# Substitutions in a minibinder against a Zn-ribbon OB-fold protein

The starting design is an 84-residue minibinder that lays its strands and loops against a Zn-ribbon domain-containing OB-fold protein.

Starting design: RRWTVDVKKLDDDGWYLITLTMTDDDDDDESVMPLAFVEPVAGGRYYAFPISPLLRGYDNFEASSIDEVARRIRRMVREALRNQ

Target: MSELRDPTIEEFYRYCSERKLMAVRCIRCRTVMVPPRAICSNCRHSRVEWVELSQKGKLVTYTVVHVSPPQFKHMTPYAVGIVEMPEGVKIPSIIRTSRPEDLKIGMQLEADFSPRPQEGGWPNWPRYFFKETD

Backbone model:
């Protein structure tokens, strides 16, 4: 338990650079939250603790982006969606896939910490994706 | 170059994606990029978290409606593009 780390997006991204998928958990109602925040989204309690999540979850919804700015044409099509983790938390993410037509609700995905924001690039990618297993 | 901030519903539970649509002045082509995810939270409110580097430096926030989320993100985009 890290009492020294504020429940901020900056600390969440620092954990991503360590290949850790972290959340905060409300100490009152035990709701798990991503992105991290200091106030519980369920009961409004003001104390949370960092917890490490599983890195595999299931796809619960998505949409496909077919057209992107020219500098990112090689990235399209791509999917954006919600992944539900075994801990019960839903995590929004870009879904890295070369075949978005093969995505199926309920399929297993895993965290991918290889993305890095492009410096000066636009649009830029988050510090994590989810990808198909295997 | 013209742009709009658009709202796309992701599921029936109240999750949304906020996108930036750019339209080239020279043709009809549009491009779309994600700006932020929006999560439903207690009390009928919404929690927005920007995921685009265009919005680097802006904090996550809560709002009472999707329209308010969109208005605040549109303001952030306007400021970010002015500073480029």
């Amino acid at each position: 338990m890290s009492e020294l780390r504020d429940p901020t997006i900056e600390e969440f991204y620092r954990y991503c650079s360590e290949r850790k998928l972290m959340a905060v958990r409300c100490i009152r109602c035990r709701t798990v939250m991503v992105p991290p925040r200091a106030i519980c989204s369920n009961c409004r309690h003001s104390r949370v603790e960092w917890v490490e999540l599983s890195q595999k979850g299931k796809l619960v919804t998505y949409t496909v982006v077919h057209v992107s700015p020219p500098q990112f044409k090689h990235m399209t099509p791509y999917a954006v969606g919600i992944v539900e983790m075994p801990e019960g938390v839903k995590i929004p993410s870009i879904i890295r896939t070369s075949r978005p037509e093969d995505l199926k609700i309920g399929m297993q995905l895993e965290a991918d910490f290889s993305p890095r924001p492009q410096e000066g690039g636009w649009p830029n990618w988050p510090r994590y994706f989810f990808k198909e297993t295997d | 170059r013209r742009w709009t901030v658009d709202v796309k519903k992701l599921d029936d539970d109240g999750w949304y994606l906020i996108t930036l649509t750019m339209t080239d002045d020279d043709d009809d082509d549009e491009s779309v990029m994600p700006l932020a995810f929006v999560e439903p939270v207690a009390g009928g409110r919404y929690y927005a978290f920007p995921i685009s580097p265009l919005l680097r430096g802006y904090d996550n926030f809560e709002a009472s409606s999707i329209d308010e989320v969109a208005r605040r993100i549109r303001r952030m985009v306007r400021e970010a593009l002015r500073n480029q």

The binder's Leu10, Trp15, Leu17, Phe37 and Phe49 cover a nonpolar surface formed by target Pro35, Val80, Ile82 and Pro92. Binder Asp13, Glu39 and Glu62 form salt bridges with target Lys90, Arg37 and Arg44, respectively. All structures and effects on binding here are computed rather than measured, and reflect how a structure prediction model rates the interface.

Each round alters the working design, the best so far. Residues belong to the binder unless identified as the target's.

1. What follows from changing methionine 22 to arginine, glutamate 39 to arginine and phenylalanine 49 to lysine? The variant scores far below the start and cannot be placed reliably on the target. Of these strand residues, Glu39 originally pairs with target Arg37, Phe49 rests on target Pro35 and Pro92, and Met22 has no lasting contact. Charge repulsion and lost nonpolar packing are plausible causes.

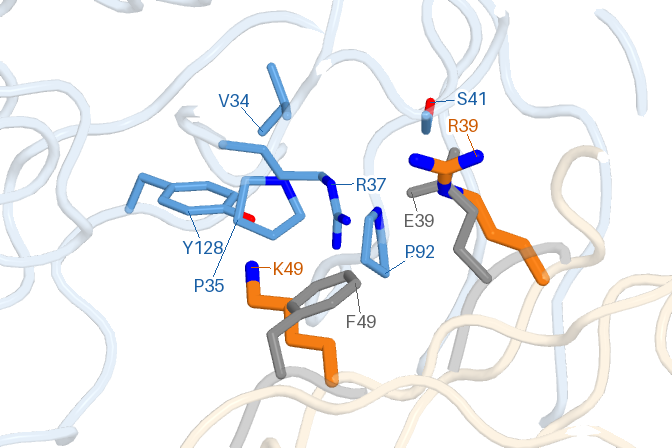
Phenylalanine 49 to lysine and glutamate 39 to arginine near target Pro35, Arg37 and Pro92, with old side chains gray, new ones orange and target residues blue. Each close-up shows one of several predicted models, with close polar atoms joined by dashes; the text follows the consensus of the predictions, so the two can differ.

2. Does proline 53 to threonine, in a loop, matter? It scores about level and is not kept. A faint touch on target Trp125 gives way to a hydrogen bond with the target's Gly121 backbone and packing against its Pro123, without evident benefit.

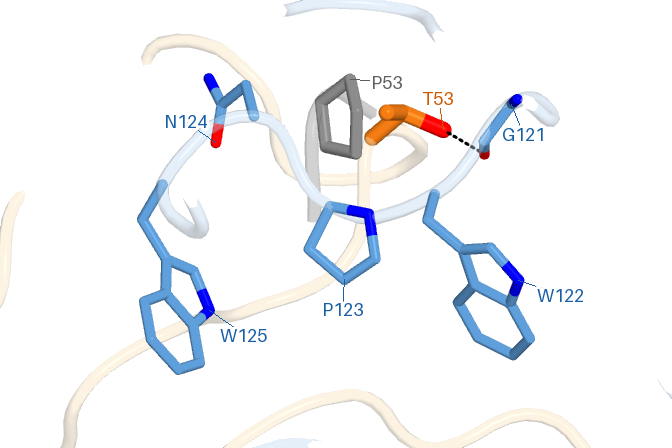
Proline 53 to threonine beside target Gly121, Pro123 and Trp125.

3. How do serine 31 to leucine, valine 41 to aspartate and isoleucine 51 to asparagine fare? They underperform in silico. On strand 3, Leu31 loses serine's contact with target Val67, while Asp41 trades packing on target Ser41 for a salt bridge to target Arg37. Loop residue Asn51 only grazes the target, and Arg56 nears target Arg127. Lost packing and repulsion may outweigh the new bridge.

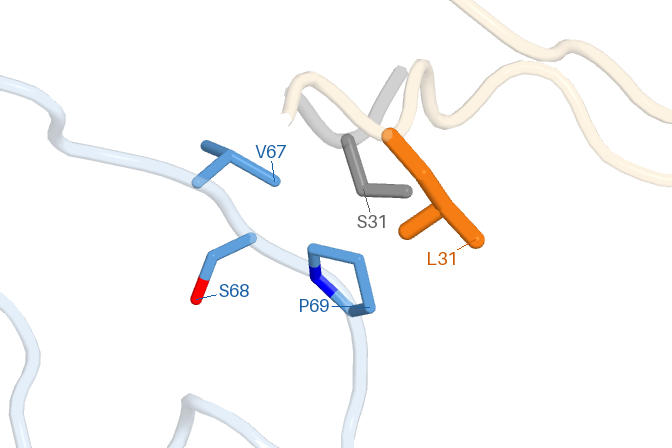
Serine 31 to leucine beside target Val67, Ser68 and Pro69.

4. What about methionine 33 to phenylalanine, phenylalanine 37 to leucine and arginine 45 to proline? This set is computed to be strongly unfavorable. Phe33 meets target Pro69, but Leu37 loses target Ser93, and the binder shifts, parting Leu17 from target Val80 and Ala42 from target Ser41 and Asn42. Proline lacks a backbone NH and may distort strand 4, though its effect is not isolated.

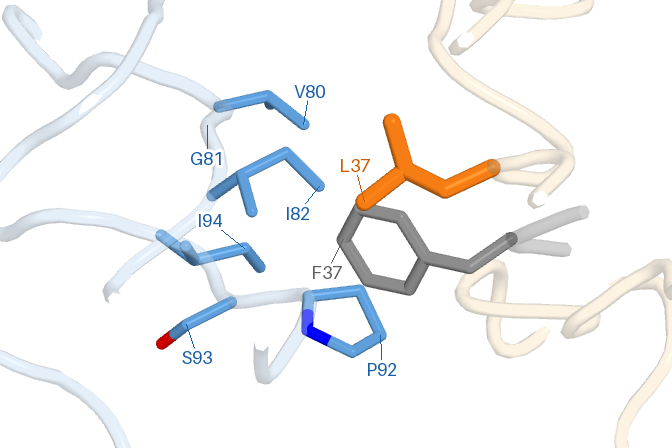
Phenylalanine 37 to leucine near target Val80, Pro92 and Ser93.

5. What does leucine 54 to valine do? The computed effect is negligible. This loop position goes from brushing target Trp122 to having no stable contact, so there is probably little to lose.

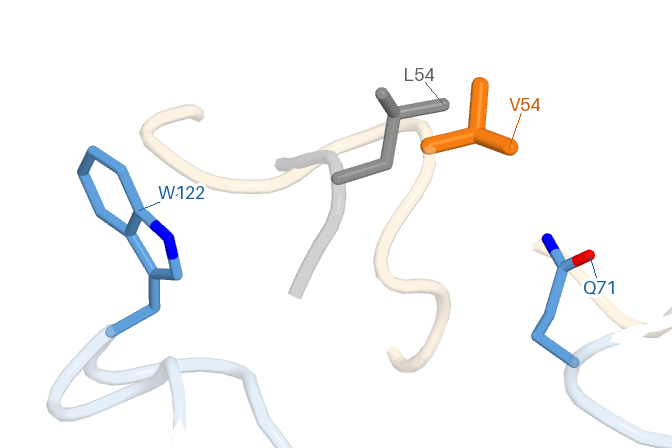
Leucine 54 to valine with target Gln71 and Trp122.

6. Where do lysine 8 to asparagine, tryptophan 15 to aspartate and alanine 42 to asparagine leave the binder? It scores far below the working design. Position 8 releases target Thr63, and position 42 loses its backbone hydrogen bond to target Ser41. Asp15 pairs with target Lys90, probably a poor replacement for a broad loop tryptophan covering target Ile82, Lys90 and Pro92.

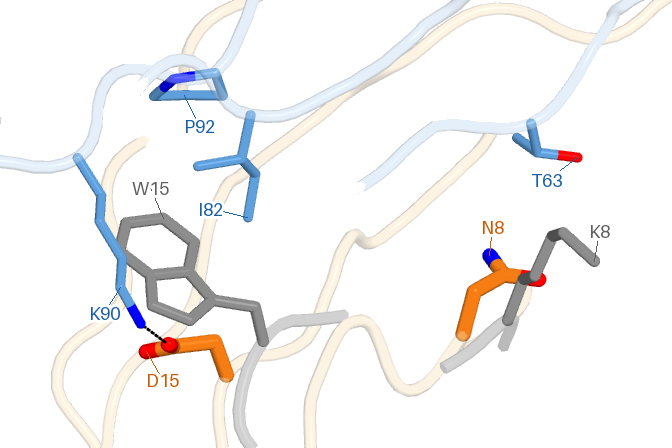
Tryptophan 15 to aspartate and lysine 8 to asparagine near target Thr63, Ile82 and Lys90.

7. How does strand 3 respond to methionine 33 to glutamate, phenylalanine 37 to valine and valine 41 to isoleucine? The result is roughly a tie in silico, and nothing is kept. Glu33 lies against target Pro69, and Ile41 still meets target Ser41. The smaller Val37 retains target Pro92 but loses target Val80 and Ser93, so gains and losses may cancel.

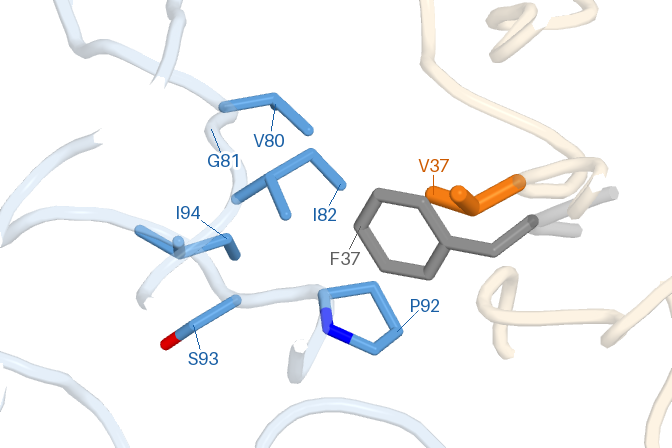
Phenylalanine 37 to valine near target Val80, Pro92 and Ser93.

8. Does leucine 20 to phenylalanine, on strand 2, make a difference? It scores much like the working design. Neither side chain holds a contact with the target, which likely explains the indifference.

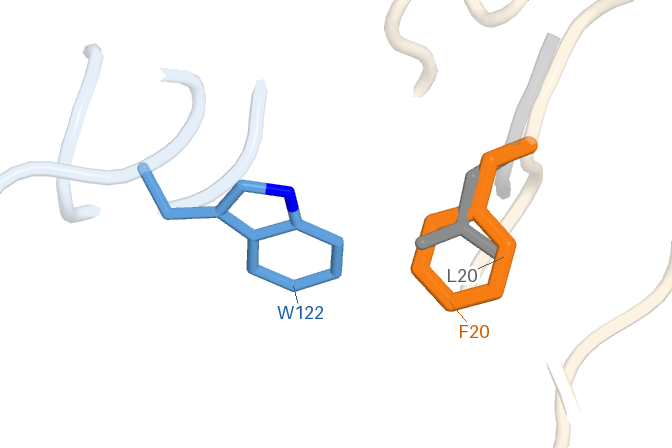
Leucine 20 to phenylalanine with target Trp122.

9. What comes of glutamate 39 to tyrosine, alanine 42 to serine and leucine 54 to proline? The combination is computed to be unfavorable. Tyr39 meets target Pro35 but forfeits the salt bridge to target Arg37, and Glu62 leaves target Arg44 to take it over. Ser42 preserves the backbone bond to target Ser41, and Pro54 makes no lasting contact, so the missing acid is a reasonable suspect.

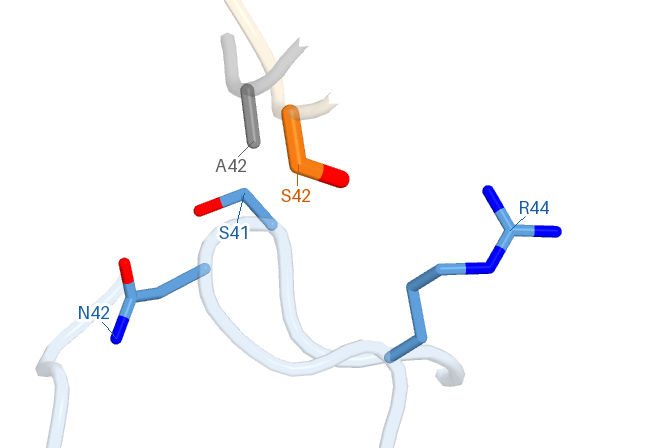
Alanine 42 to serine beside target Ser41, Asn42 and Arg44.

10. What is the effect of valine 32 to isoleucine? It is computed to be about neutral. Either residue joins strand 3 to target Val67 through a hydrogen bond between backbones, which apparently tolerates the extra carbon.

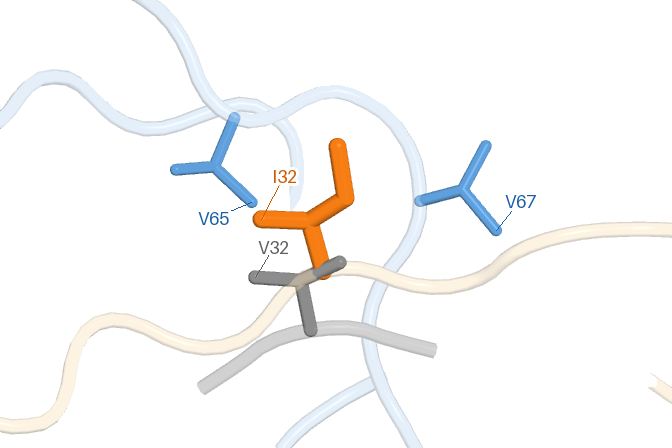
Valine 32 to isoleucine beside target Val65 and Val67.

11. How do leucine 20 to phenylalanine, alanine 42 to leucine and phenylalanine 49 to isoleucine compare with the working design? They score below it. Leu42 loses the backbone bond to target Ser41, and Ile49 reaches target Pro35 but no longer target Pro92. Since Phe20 alone is neutral, the cost probably lies at position 42, 49 or both.

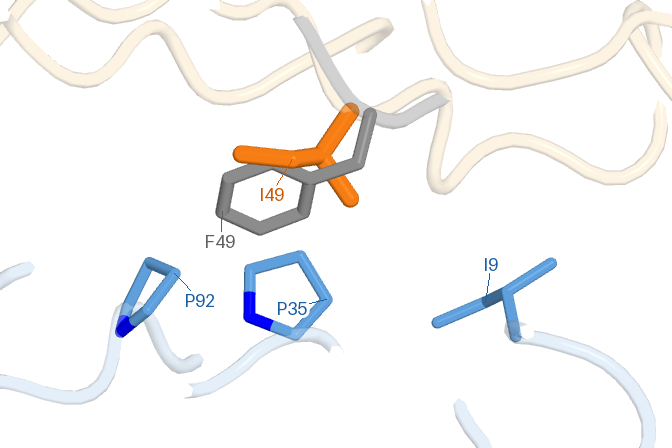
Phenylalanine 49 to isoleucine near target Ile9, Pro35 and Pro92.

12. What happens with serine 31 to alanine, methionine 33 to glutamate and valine 41 to isoleucine? This variant outperforms the start in silico and becomes the working design. Ala31 keeps only target Pro69, position 33 moves its light touch from target Tyr78 to that proline, and Ile41 stays on target Ser41. These contacts do not explain the gain. Round 7 shares Glu33 and Ile41, so Val37 may have masked a benefit there.

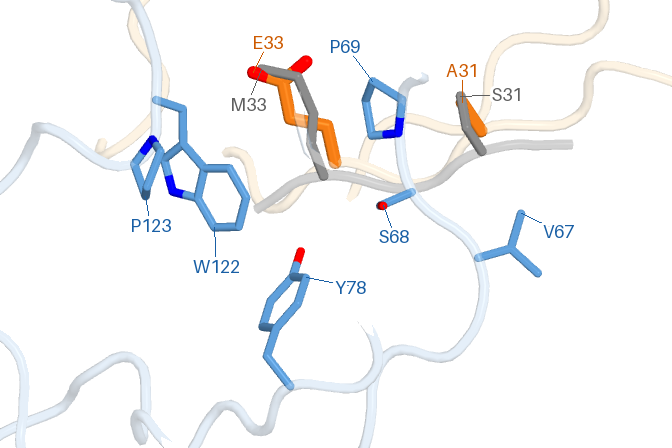
Serine 31 to alanine and methionine 33 to glutamate near target Val67, Pro69 and Tyr78.

13. What do glutamate 30 to tyrosine, tyrosine 47 to tryptophan and isoleucine 51 to threonine bring? Together they underperform in silico. Position 30 skims target Val67 either way. On strand 4, Trp47 keeps target Arg37 but loses target Pro35, while Thr51 only brushes target Trp125, where the working design's isoleucine packs. Poorer nonpolar contact may be responsible.

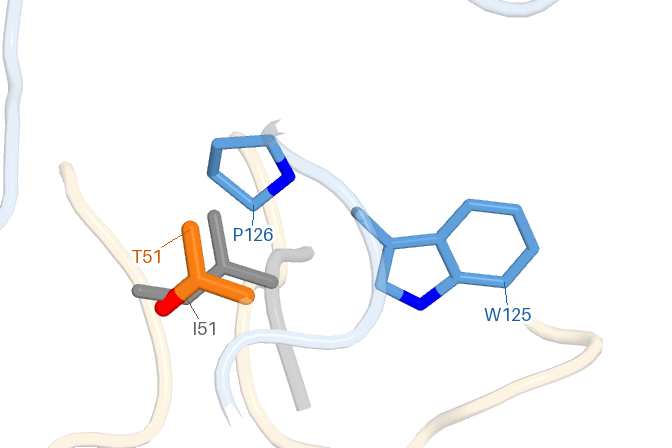
Isoleucine 51 to threonine beside target Trp125 and Pro126.

14. Does returning alanine 31 to serine change anything? The two versions score about alike, and Ala31 stays. Serine contacts target Ser68 as well as target Pro69. The tie suggests that the gain in round 12 owes more to Glu33, Ile41 or both.

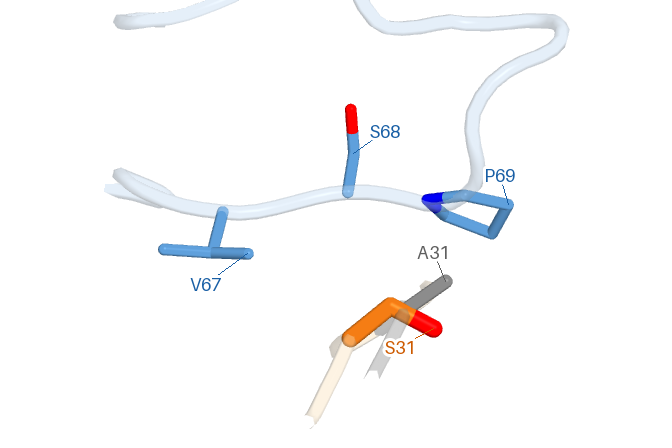
Alanine 31 to serine beside target Val67, Ser68 and Pro69.

15. How does proline 50 to leucine, on strand 4, fare? It is computed to be favorable and joins the working design. Proline has no stable contact, and leucine merely grazes target Asn124. However, Ser52 gains a backbone bond to that asparagine, and Val32 meets target Val65 and hydrogen-bonds to target Tyr78, while Ile51 leaves target Trp125. Removing proline's constraint may let the backbone settle differently.

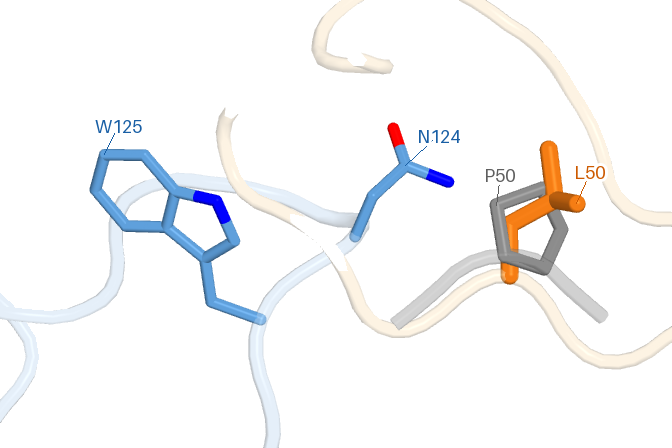
Proline 50 to leucine beside target Asn124 and Trp125.

16. What results from threonine 4 to arginine, proline 34 to alanine and isoleucine 73 to valine? The variant scores about level and is set aside. Positions 4, on strand 1, and 73, in the helix, have no steady target partner. Ala34 replaces packing on target Tyr78 with a hydrogen bond from its backbone. The recently gained Val32 and Ser52 bonds disappear at no apparent net cost.

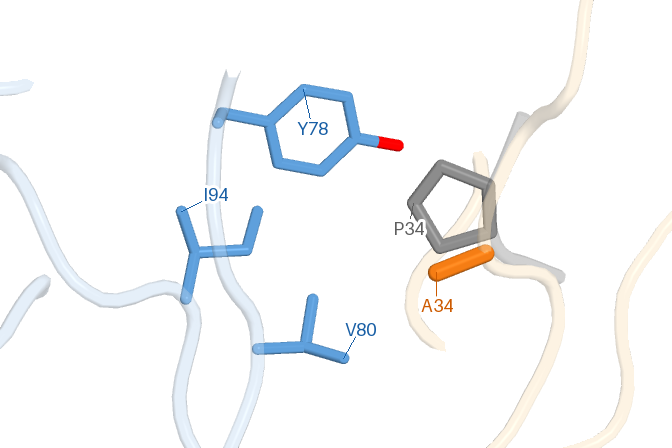
Proline 34 to alanine near target Tyr78, Val80 and Ile94.

17. Does aspartate 26 to glutamate matter? It makes little difference in silico, and Asp26 stays. Neither loop acid engages the target. Hydrogen bonds from Val32 to target Tyr78 and from Ser52 and Tyr58 to target Asn124 vanish, suggesting that these bonds alone do not explain round 15.

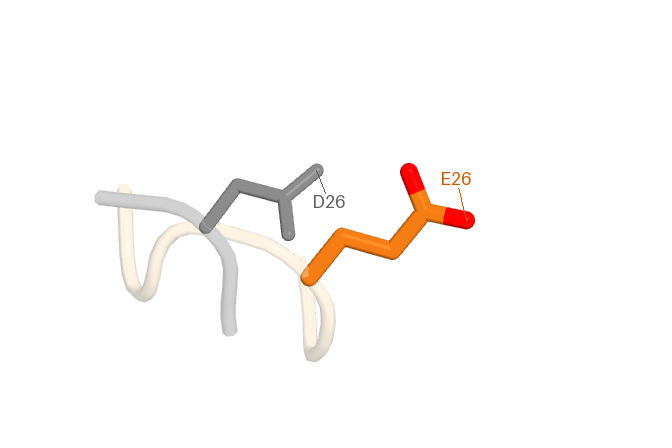
Aspartate 26 to glutamate, with no target residue close enough to draw.

The best design carries serine 31 to alanine, methionine 33 to glutamate, valine 41 to isoleucine and proline 50 to leucine. It scores far above the start, and its interface is predicted with confidence.

Final design: RRWTVDVKKLDDDGWYLITLTMTDDDDDDEAVEPLAFVEPIAGGRYYAFLISPLLRGYDNFEASSIDEVARRIRRMVREALRNQ

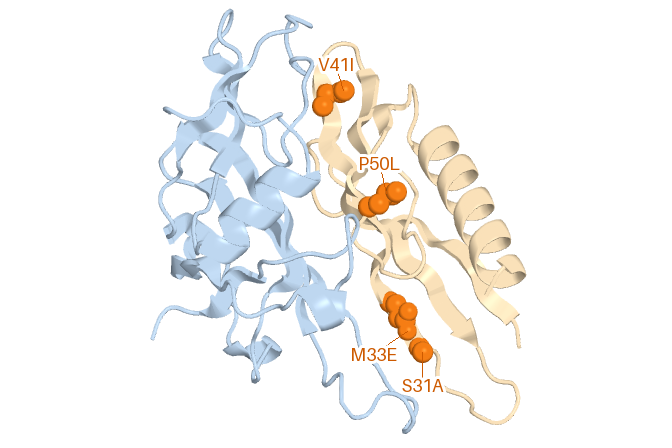
The final complex, with the target pale blue, the binder pale orange and side chains that differ from the start as orange spheres.

Against this target, the predictions favor broad nonpolar coverage: Leu10 and Trp15 on target Ile82, Leu17 and Phe37 on target Val80, and Tyr47 and Phe49 on target Pro35. They favor keeping acids at 13, 39 and 62 opposite target Lys90, Arg37 and Arg44, and a small residue at 42 whose backbone pairs with target Ser41. Leucine is preferred to proline at 50, the only gain traced to a single substitution, while Glu33 and Ile41 appear useful in combination.

The predictions disfavor sets that put charge at aromatic positions 15 or 49, remove the acid at 39, add bulk at 42 or 47, make 51 polar or place proline at 45, although each warning rests on grouped substitutions. An added salt bridge or hydrogen bond does not by itself promise stronger predicted binding, particularly when it displaces nonpolar packing.